The starting design is a nanobody set against the THUMP domain of ribosomal RNA large subunit methyltransferase K/L from Photobacterium profundum.

Target: TAYRCCLWTRISSRIIQVLSEFTVRDDMDLYLGAAAINWTEYFSNATRIVVDFNGTNREIRNSQYGAMKVKDAIVDRFTKADLRRPNIDREQPDLRIHMRLSGEKGVLGLDM

Starting nanobody: EVQLVESGGGLVQAGGSLRLSCVASGITIEDHLMAWYRQPPGNERDWVATIYKKKKLYADSVKGRFTVSRDNAKNTLYLQMNSLEPEDTATYYCWDYYYNIWGQGTLVTVSS

This is the structural model for those sequences.
């Protein structure tokens, strides 16, 4: 069963663990959607992360800005837990956080 | 001293409605970023809805059926659940972002 799942996913070229799907009408929606996830349950502050934000919409017209909003929510979660923030590493990340925006539909997950 | 206590869960037939309450004590929740989560039997905890000030955000799976709201006078967060489906069966938890505290959960069972 696990072997069949891996084979199917390899044909699709990416493995994404979807954490949540929500409506994104503005930048506050991005922050709130990302902040709803308890990130410290998925990785530690020793994990090098990057936020990979794909897509734009009417209100989120800059994907790099969108990525920054998601990153802020992640960092804030670690800070509120009195933990050092995880390092951002675009070249050699341990974990890629994936955010896809298609119109107002946002899909947030982990790219393993 | 600081607590969130959920209530209002129970057994309901598909198509029915329930209103969950989350009463806060030891803190004032006015304008707090708060959320509802659910954990279906044998599965991971999933995000359901978030409220921050007047802004409300919903998981796609419950949008249009569930409504989150807050009564500041009663220091209580609500989740109105309509058009319930068997897939909504789960233990529902409320969560306060600023204090990073959870309630004990209230079980909702939706029968076909």
């Amino acid at each position: 069963t696990a072997y069949r799942c891996c084979l199917w996913t390899r044909i699709s070229s990416r493995i994404i663990q979807v954490l949540s799907e929500f409506t994104v009408r503005d930048d506050m929606d991005l922050y709130l959607g990302a902040a709803a996830i308890n990130w410290t349950e998925y990785f530690s502050n020793a994990t090098r992360i990057v936020v990979d934000f794909n897509g734009t919409n009417r209100e989120i017209r800059n994907s790099q800005y969108g990525a920054m909003k998601v990153k802020d929510a992640i960092v804030d979660r670690f800070t509120k837990a009195d933990l050092r923030r995880p390092n951002i590493d675009r070249e050699q990340p341990d974990l890629r956080i994936h955010m896809r925006l298609s119109g107002e539909k946002g899909v947030l997950g982990l790219d393993m | 001293e600081v607590q969130l206590v959920e209530s209002g869960g129970g057994l309901v037939q598909a198509g029915g409605s329930l209103r969950l309450s989350c009463v806060a004590s030891g803190i004032t929740i006015e304008d707090h970023l708060m959320a509802w989560y659910r954990q279906p039997p044998g599965n991971e905890r999933d995000w359901v809805a978030t409220i921050y000030k007047k802004k409300k955000l919903y998981a796609d799976s419950v949008k249009g059926r569930f409504t989150v709201s807050r009564d500041n006078a009663k220091n209580t967060l609500y989740l109105q659940m309509n058009s319930l489906e068997p897939e909504d069966t789960a233990t529902y938890y409320c969560w306060d972002y600023y204090y990073n505290i959870w309630g004990q959960g209230t079980l909702v069972t939706v029968s076909s």

Numbering runs sequentially along each chain, without an antibody scheme. The nanobody's CDR2 lies over target residues F22, M28, D29 and L32, while CDR3 reaches helical R77 and K80. Its framework joins in, with W47 against the target's F22 and A36. All structures and binding outcomes here are computational estimates, and none has been measured.

## Step 1: Positions 55 and 97

Binder K55 forms salt bridges with target D26 and D29, and binder Y97 rests against target K80. What follows from K to Y at position 55 together with Y to G at position 97?

The variant ranks far worse than the starting design, our incumbent, and cannot be placed reliably on the target. Giving up contacts in both loops may be too costly, though neither mutation can be blamed individually.

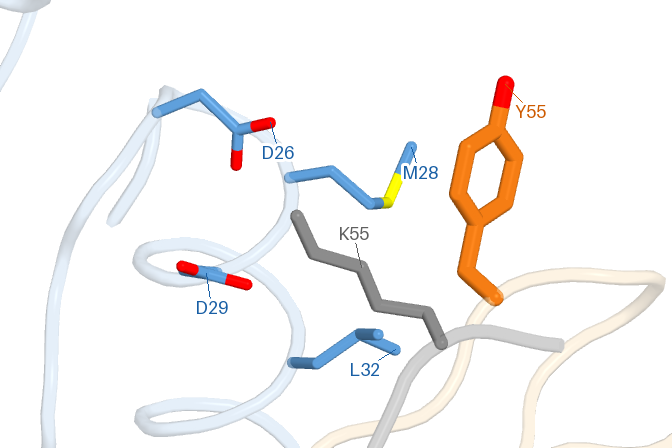
K to Y at position 55 near target D26 and D29, with the old side chain gray, the new one orange and target residues blue. Throughout, dashed lines are the polar contacts of just the one model drawn; the description keeps to bonds found in a majority of the models.

## Step 2: Positions 55 and 58

Suppose the same salt-bridging lysine changes from K to H at position 55, alongside Y to K at position 58, where tyrosine grazes target E21, F22 and T23. Where does that leave us?

The ranking hardly moves, and the incumbent stays. H55 trades the salt bridges for packing on target M28, while K58 just brushes F22. Those salt bridges appear replaceable.

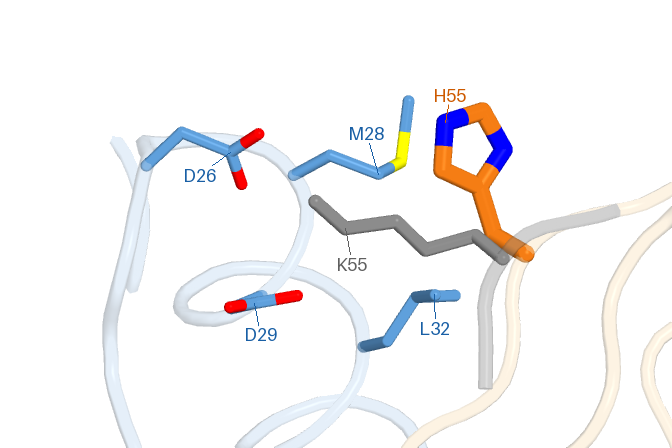
K to H at position 55, with target D26, M28, D29 and L32.

## Step 3: Position 57

Binder L57 nestles against target F22, D29 and L32. What would you expect from L to H at position 57?

This mutation is expected to reduce affinity sharply, and no dependable pose emerges. A polar imidazole is probably a poor partner for the greasy side chains of F22 and L32.

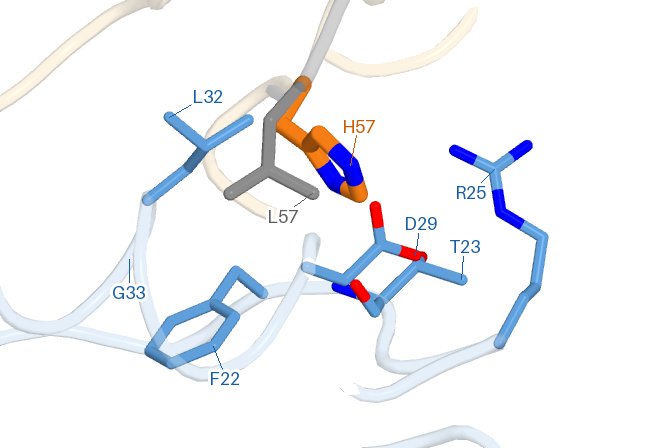
L to H at position 57, overlaid on the earlier pose near target F22, D29 and L32.

## Step 4: Positions 50 and 97

Binder T50 only skims target L32 and A36, while Y97 leans on target K80. How does T to V at position 50 fare with Y to G at position 97?

The pair ranks far better and becomes the incumbent. V50 packs against L32, and G97 scarcely reaches K80. Binder Y37 and W47 gain hydrogen bonds to target R77 and S20, respectively. Replacing threonine's hydroxyl with a methyl plausibly suits this nonpolar patch, but the glycine may contribute too.

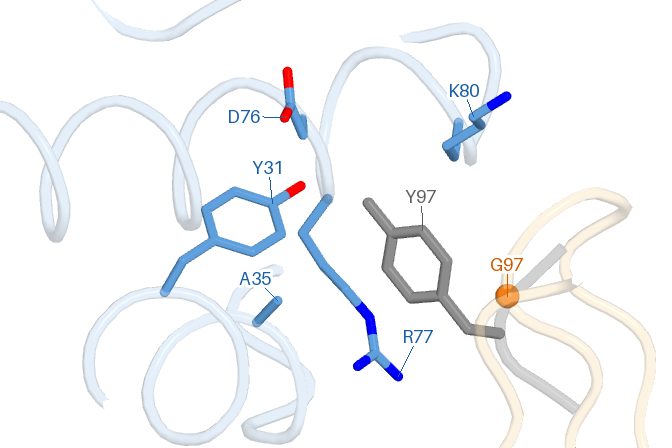
Y to G at position 97, with target R77 and K80.

## Step 5: Position 100

In the new incumbent, binder N100 lightly touches target K80 and A81. What does N to K at position 100 do?

Predicted affinity falls steeply, and the binder's placement becomes uncertain. One plausible cause is repulsion, since the lysine brings positive charge toward the target's R77 and K80.

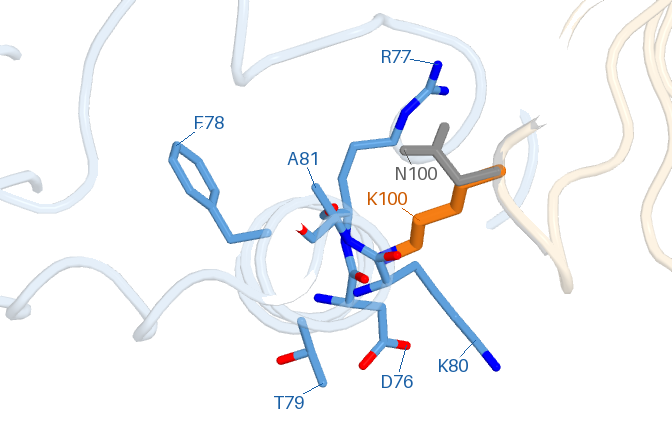
N to K at position 100, overlaid on the earlier pose near target R77, K80 and A81.

## Step 6: Position 58

Binder Y58 makes only glancing contact with target F22. How much does Y to D at position 58 matter?

It is expected to enhance affinity, so D58 is carried forward. The aspartate also barely reaches F22. Elsewhere, binder V50 gains packing on target A36, binder L33 meets A35, and binder Y37 exchanges its hydrogen bond to R77 for one to the N38 backbone. Any benefit seems indirect, as position 58's own contacts do not explain it.

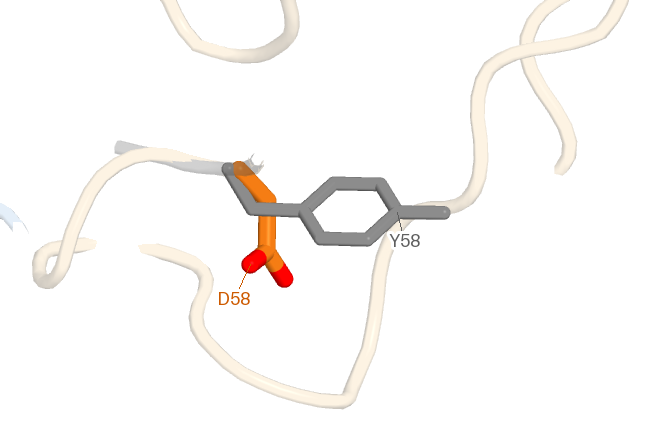
Y to D at position 58, with no target residue close enough to draw.

## Step 7: Positions 52 and 98

Binder Y52 lies against target M28, Y31 and L32, and binder Y98 against target K80. What happens with Y to W at position 52 and Y to R at position 98?

The design ranks far worse. Its pose shifts, and neither new residue holds a steady target contact. Tryptophan may be too bulky, or arginine may be repelled by the target's R77 and K80; this step cannot separate the two.

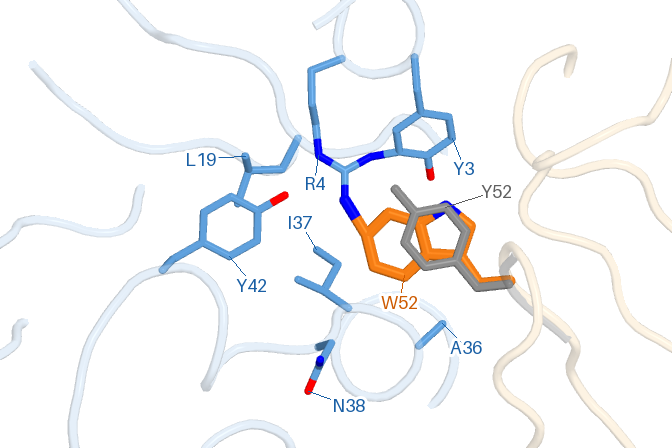
Y to W at position 52, with the old binder overlaid on the new pose near target A36, I37 and N38.

## Step 8: Positions 30 and 50

Binder E30 has no lasting target contact, whereas V50 sits on target L32 and A36. What is the effect of E to S at position 30 with V to T at position 50?

A large loss of affinity is predicted. S30 remains away from the target, and T50 keeps L32 but loses its packing on A36. Together with step 4, this suggests a preference for valine, although neither comparison changes position 50 alone.

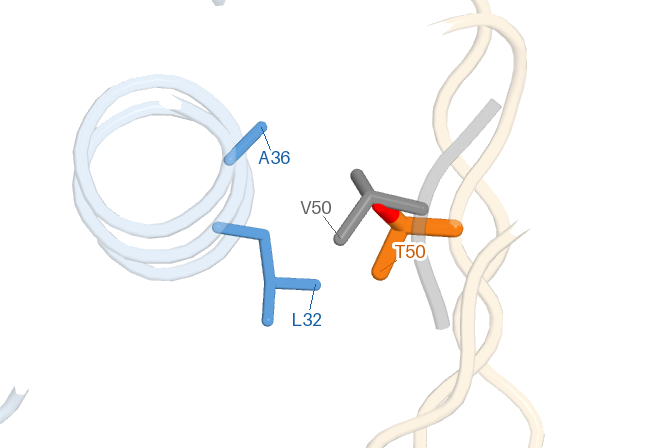
V to T at position 50, with target L32 and A36.

## Step 9: Positions 52 and 97

Binder Y52 still covers target M28, Y31 and L32, and G97 just grazes target R77. How do Y to F at position 52 and G to K at position 97 compare with the incumbent?

They rank far worse, with no trustworthy pose. Phenylalanine removes only a hydroxyl, while lysine adds bulk and positive charge beside R77. That makes lysine the likelier cause, though it is not tested alone.

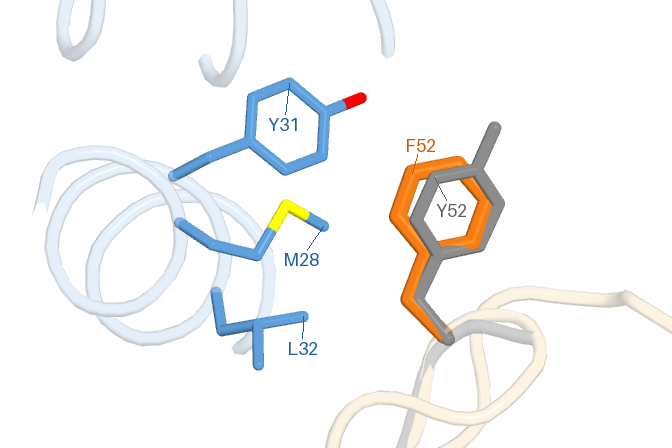
Y to F at position 52, overlaid on the earlier pose near target M28, Y31 and L32.

## Step 10: Positions 55 and 98

By now binder K55 packs on target M28, and Y98 still rests on target K80. What comes of K to Y at position 55 with Y to D at position 98?

The combination ranks better and takes over as incumbent. Y55 keeps the M28 contact. D98 stays against K80, forms a salt bridge with target R77 and makes a backbone hydrogen bond with A81, while G97's backbone also bonds to R77. Charge complementarity is a likely reason, although the mutations share the result. Notice that Y55 and G97, which fared badly together in step 1, now coexist in a changed background.

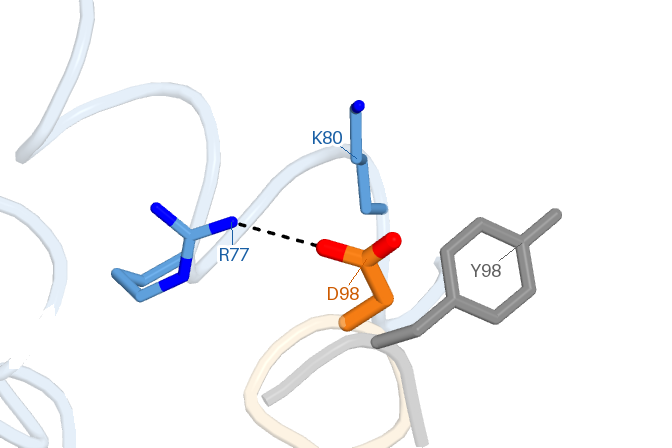
Y to D at position 98, with target R77 and K80.

## Step 11: Position 52

Binder Y52 now touches target M28 and Y31. What if we try Y to L at position 52, by itself?

Expected affinity is essentially unchanged, and the incumbent keeps its tyrosine. L52 holds on to Y31 while letting go of M28. Apparently an aromatic ring is not essential here.

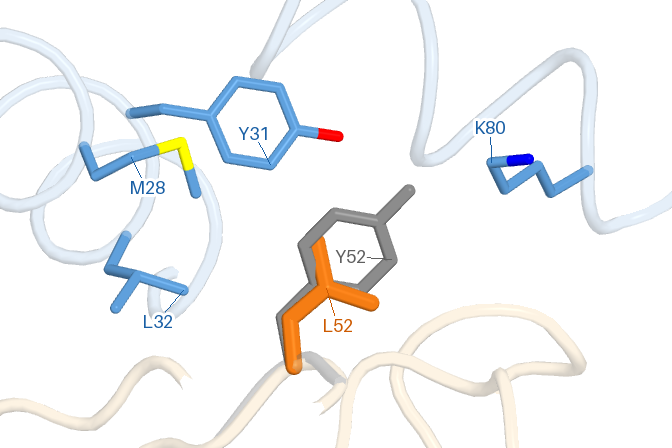
Y to L at position 52, with target M28 and Y31.

## Step 12: Position 57

Binder L57 remains against target F22, D29 and L32. Asparagine is similar in size, so how does L to N at position 57 perform?

It ranks far worse. The binder adopts a different pose, with N57 against target M28. As with histidine, a polar side chain seems unable to stand in for leucine's hydrophobic packing.

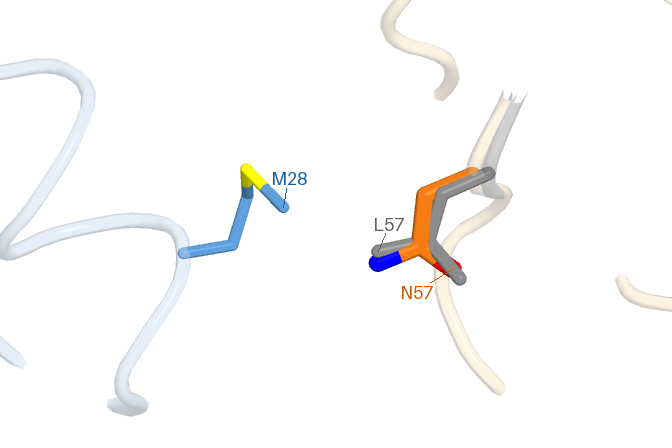
L to N at position 57, with the old binder overlaid on the new pose near target M28.

## Step 13: Positions 56 and 57

Binder K56 brushes target D29 and L32, while its neighbour L57 packs on both and on F22. What about K to H at position 56 with L to Y at position 57?

This pair is expected to reduce affinity. H56 only skims L32. Y57 preserves leucine's packing partners and hydrogen-bonds to the target's T23 backbone, but binder D60 loses its own bond to that backbone and its contact with F22. The larger ring may displace D60, though histidine could share the cost.

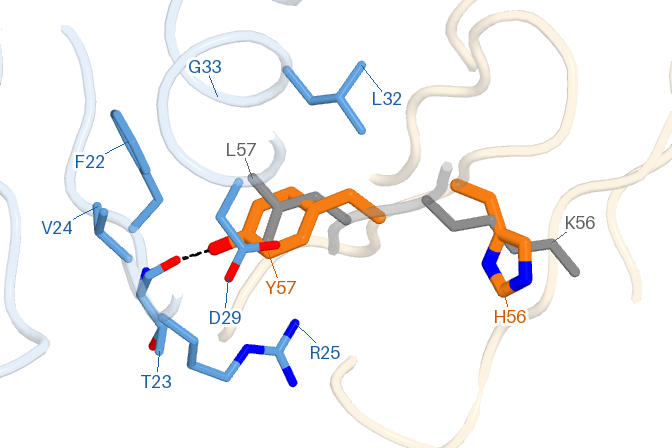
L to Y at position 57 and K to H at position 56, with target F22, T23, D29 and L32.

## Step 14: Position 99

Binder Y99 sits at the fringe, just reaching target K80. What does Y to D at position 99 bring?

The variant ranks about level with the incumbent and is not kept. D99 makes no steady target contact, suggesting that an acid near this basic patch needs the right placement to help.

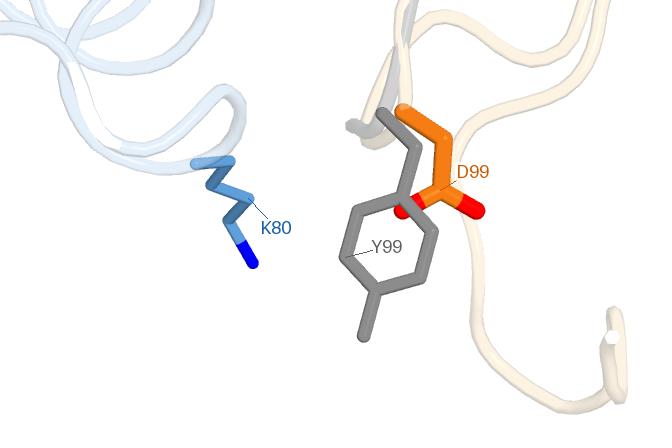
Y to D at position 99, with target K80.

## Step 15: Position 55

Binder Y55 rests on target M28, near the acidic D26 and D29. How should Y to R at position 55 turn out?

No real change in affinity is predicted, so tyrosine stays. R55 keeps M28 and forms salt bridges with both aspartates, but also approaches the target's positively charged R25. Attraction and repulsion may roughly cancel.

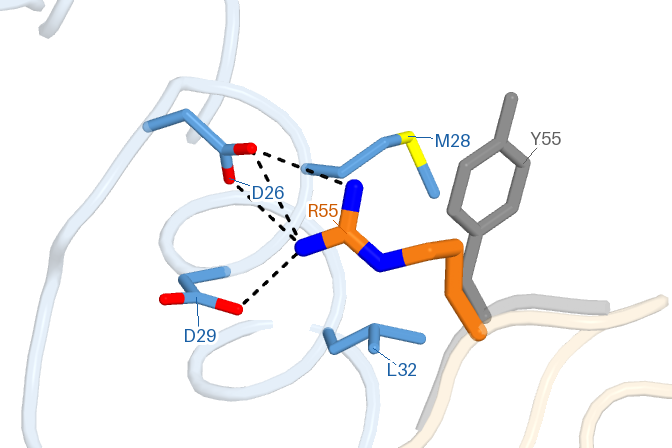
Y to R at position 55, with target D26, M28 and D29.

## Step 16: Position 95

Binder W95 lies against target A36 and N38. What results from W to L at position 95?

The mutation ranks worse. L95 loses both contacts and barely reaches target R77, while binder D98 switches its salt bridge from R77 to K80. Leucine is probably too small to fill the space the indole occupies.

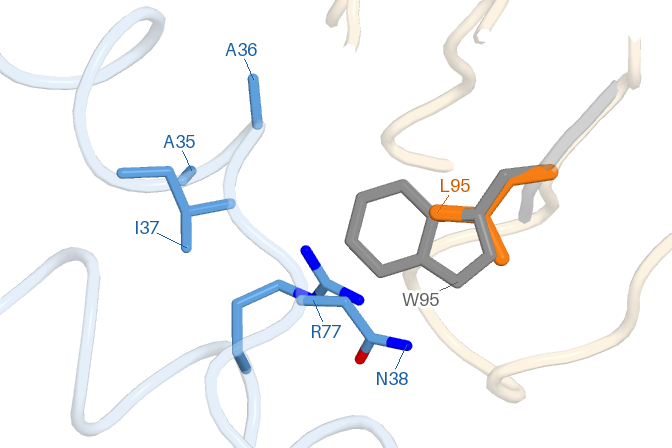
W to L at position 95, with target A36, N38 and R77.

## What this target wants

The best design overall comes from step 10. It carries V50, Y55, D58, G97 and D98, ranks far better than the start, and has a confidently predicted interface.

Final nanobody: EVQLVESGGGLVQAGGSLRLSCVASGITIEDHLMAWYRQPPGNERDWVAVIYKKYKLDADSVKGRFTVSRDNAKNTLYLQMNSLEPEDTATYYCWDGDYNIWGQGTLVTVSS

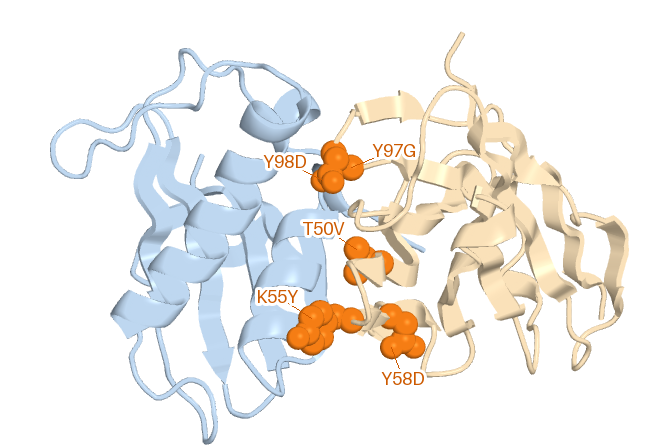
The whole final complex, with the target pale blue, the binder pale orange and side chains that differ from the start as orange spheres.

The predictions favor hydrophobic cover for the target's F22, L32 and A36, supplied by binder L57, V50 and W47, with the large W95 against A36 and N38. Framework residues Y37, W47 and D60 add hydrogen bonds, though they are never varied. Beside target R77 and K80, the favored arrangement is glycine at binder position 97 and aspartate at 98, both inferred from paired mutations. Aspartate is also preferred at 58, for unclear reasons.

There is latitude elsewhere in the binder: position 52 accepts tyrosine or leucine, 55 tyrosine or arginine, and 99 tyrosine or aspartate. The predictions argue against polar replacements for L57, shrinking W95, and probably restoring threonine at 50. They also caution against positive charge at 97, 98 or 100, facing the target's basic helix, with the clearest evidence at 100.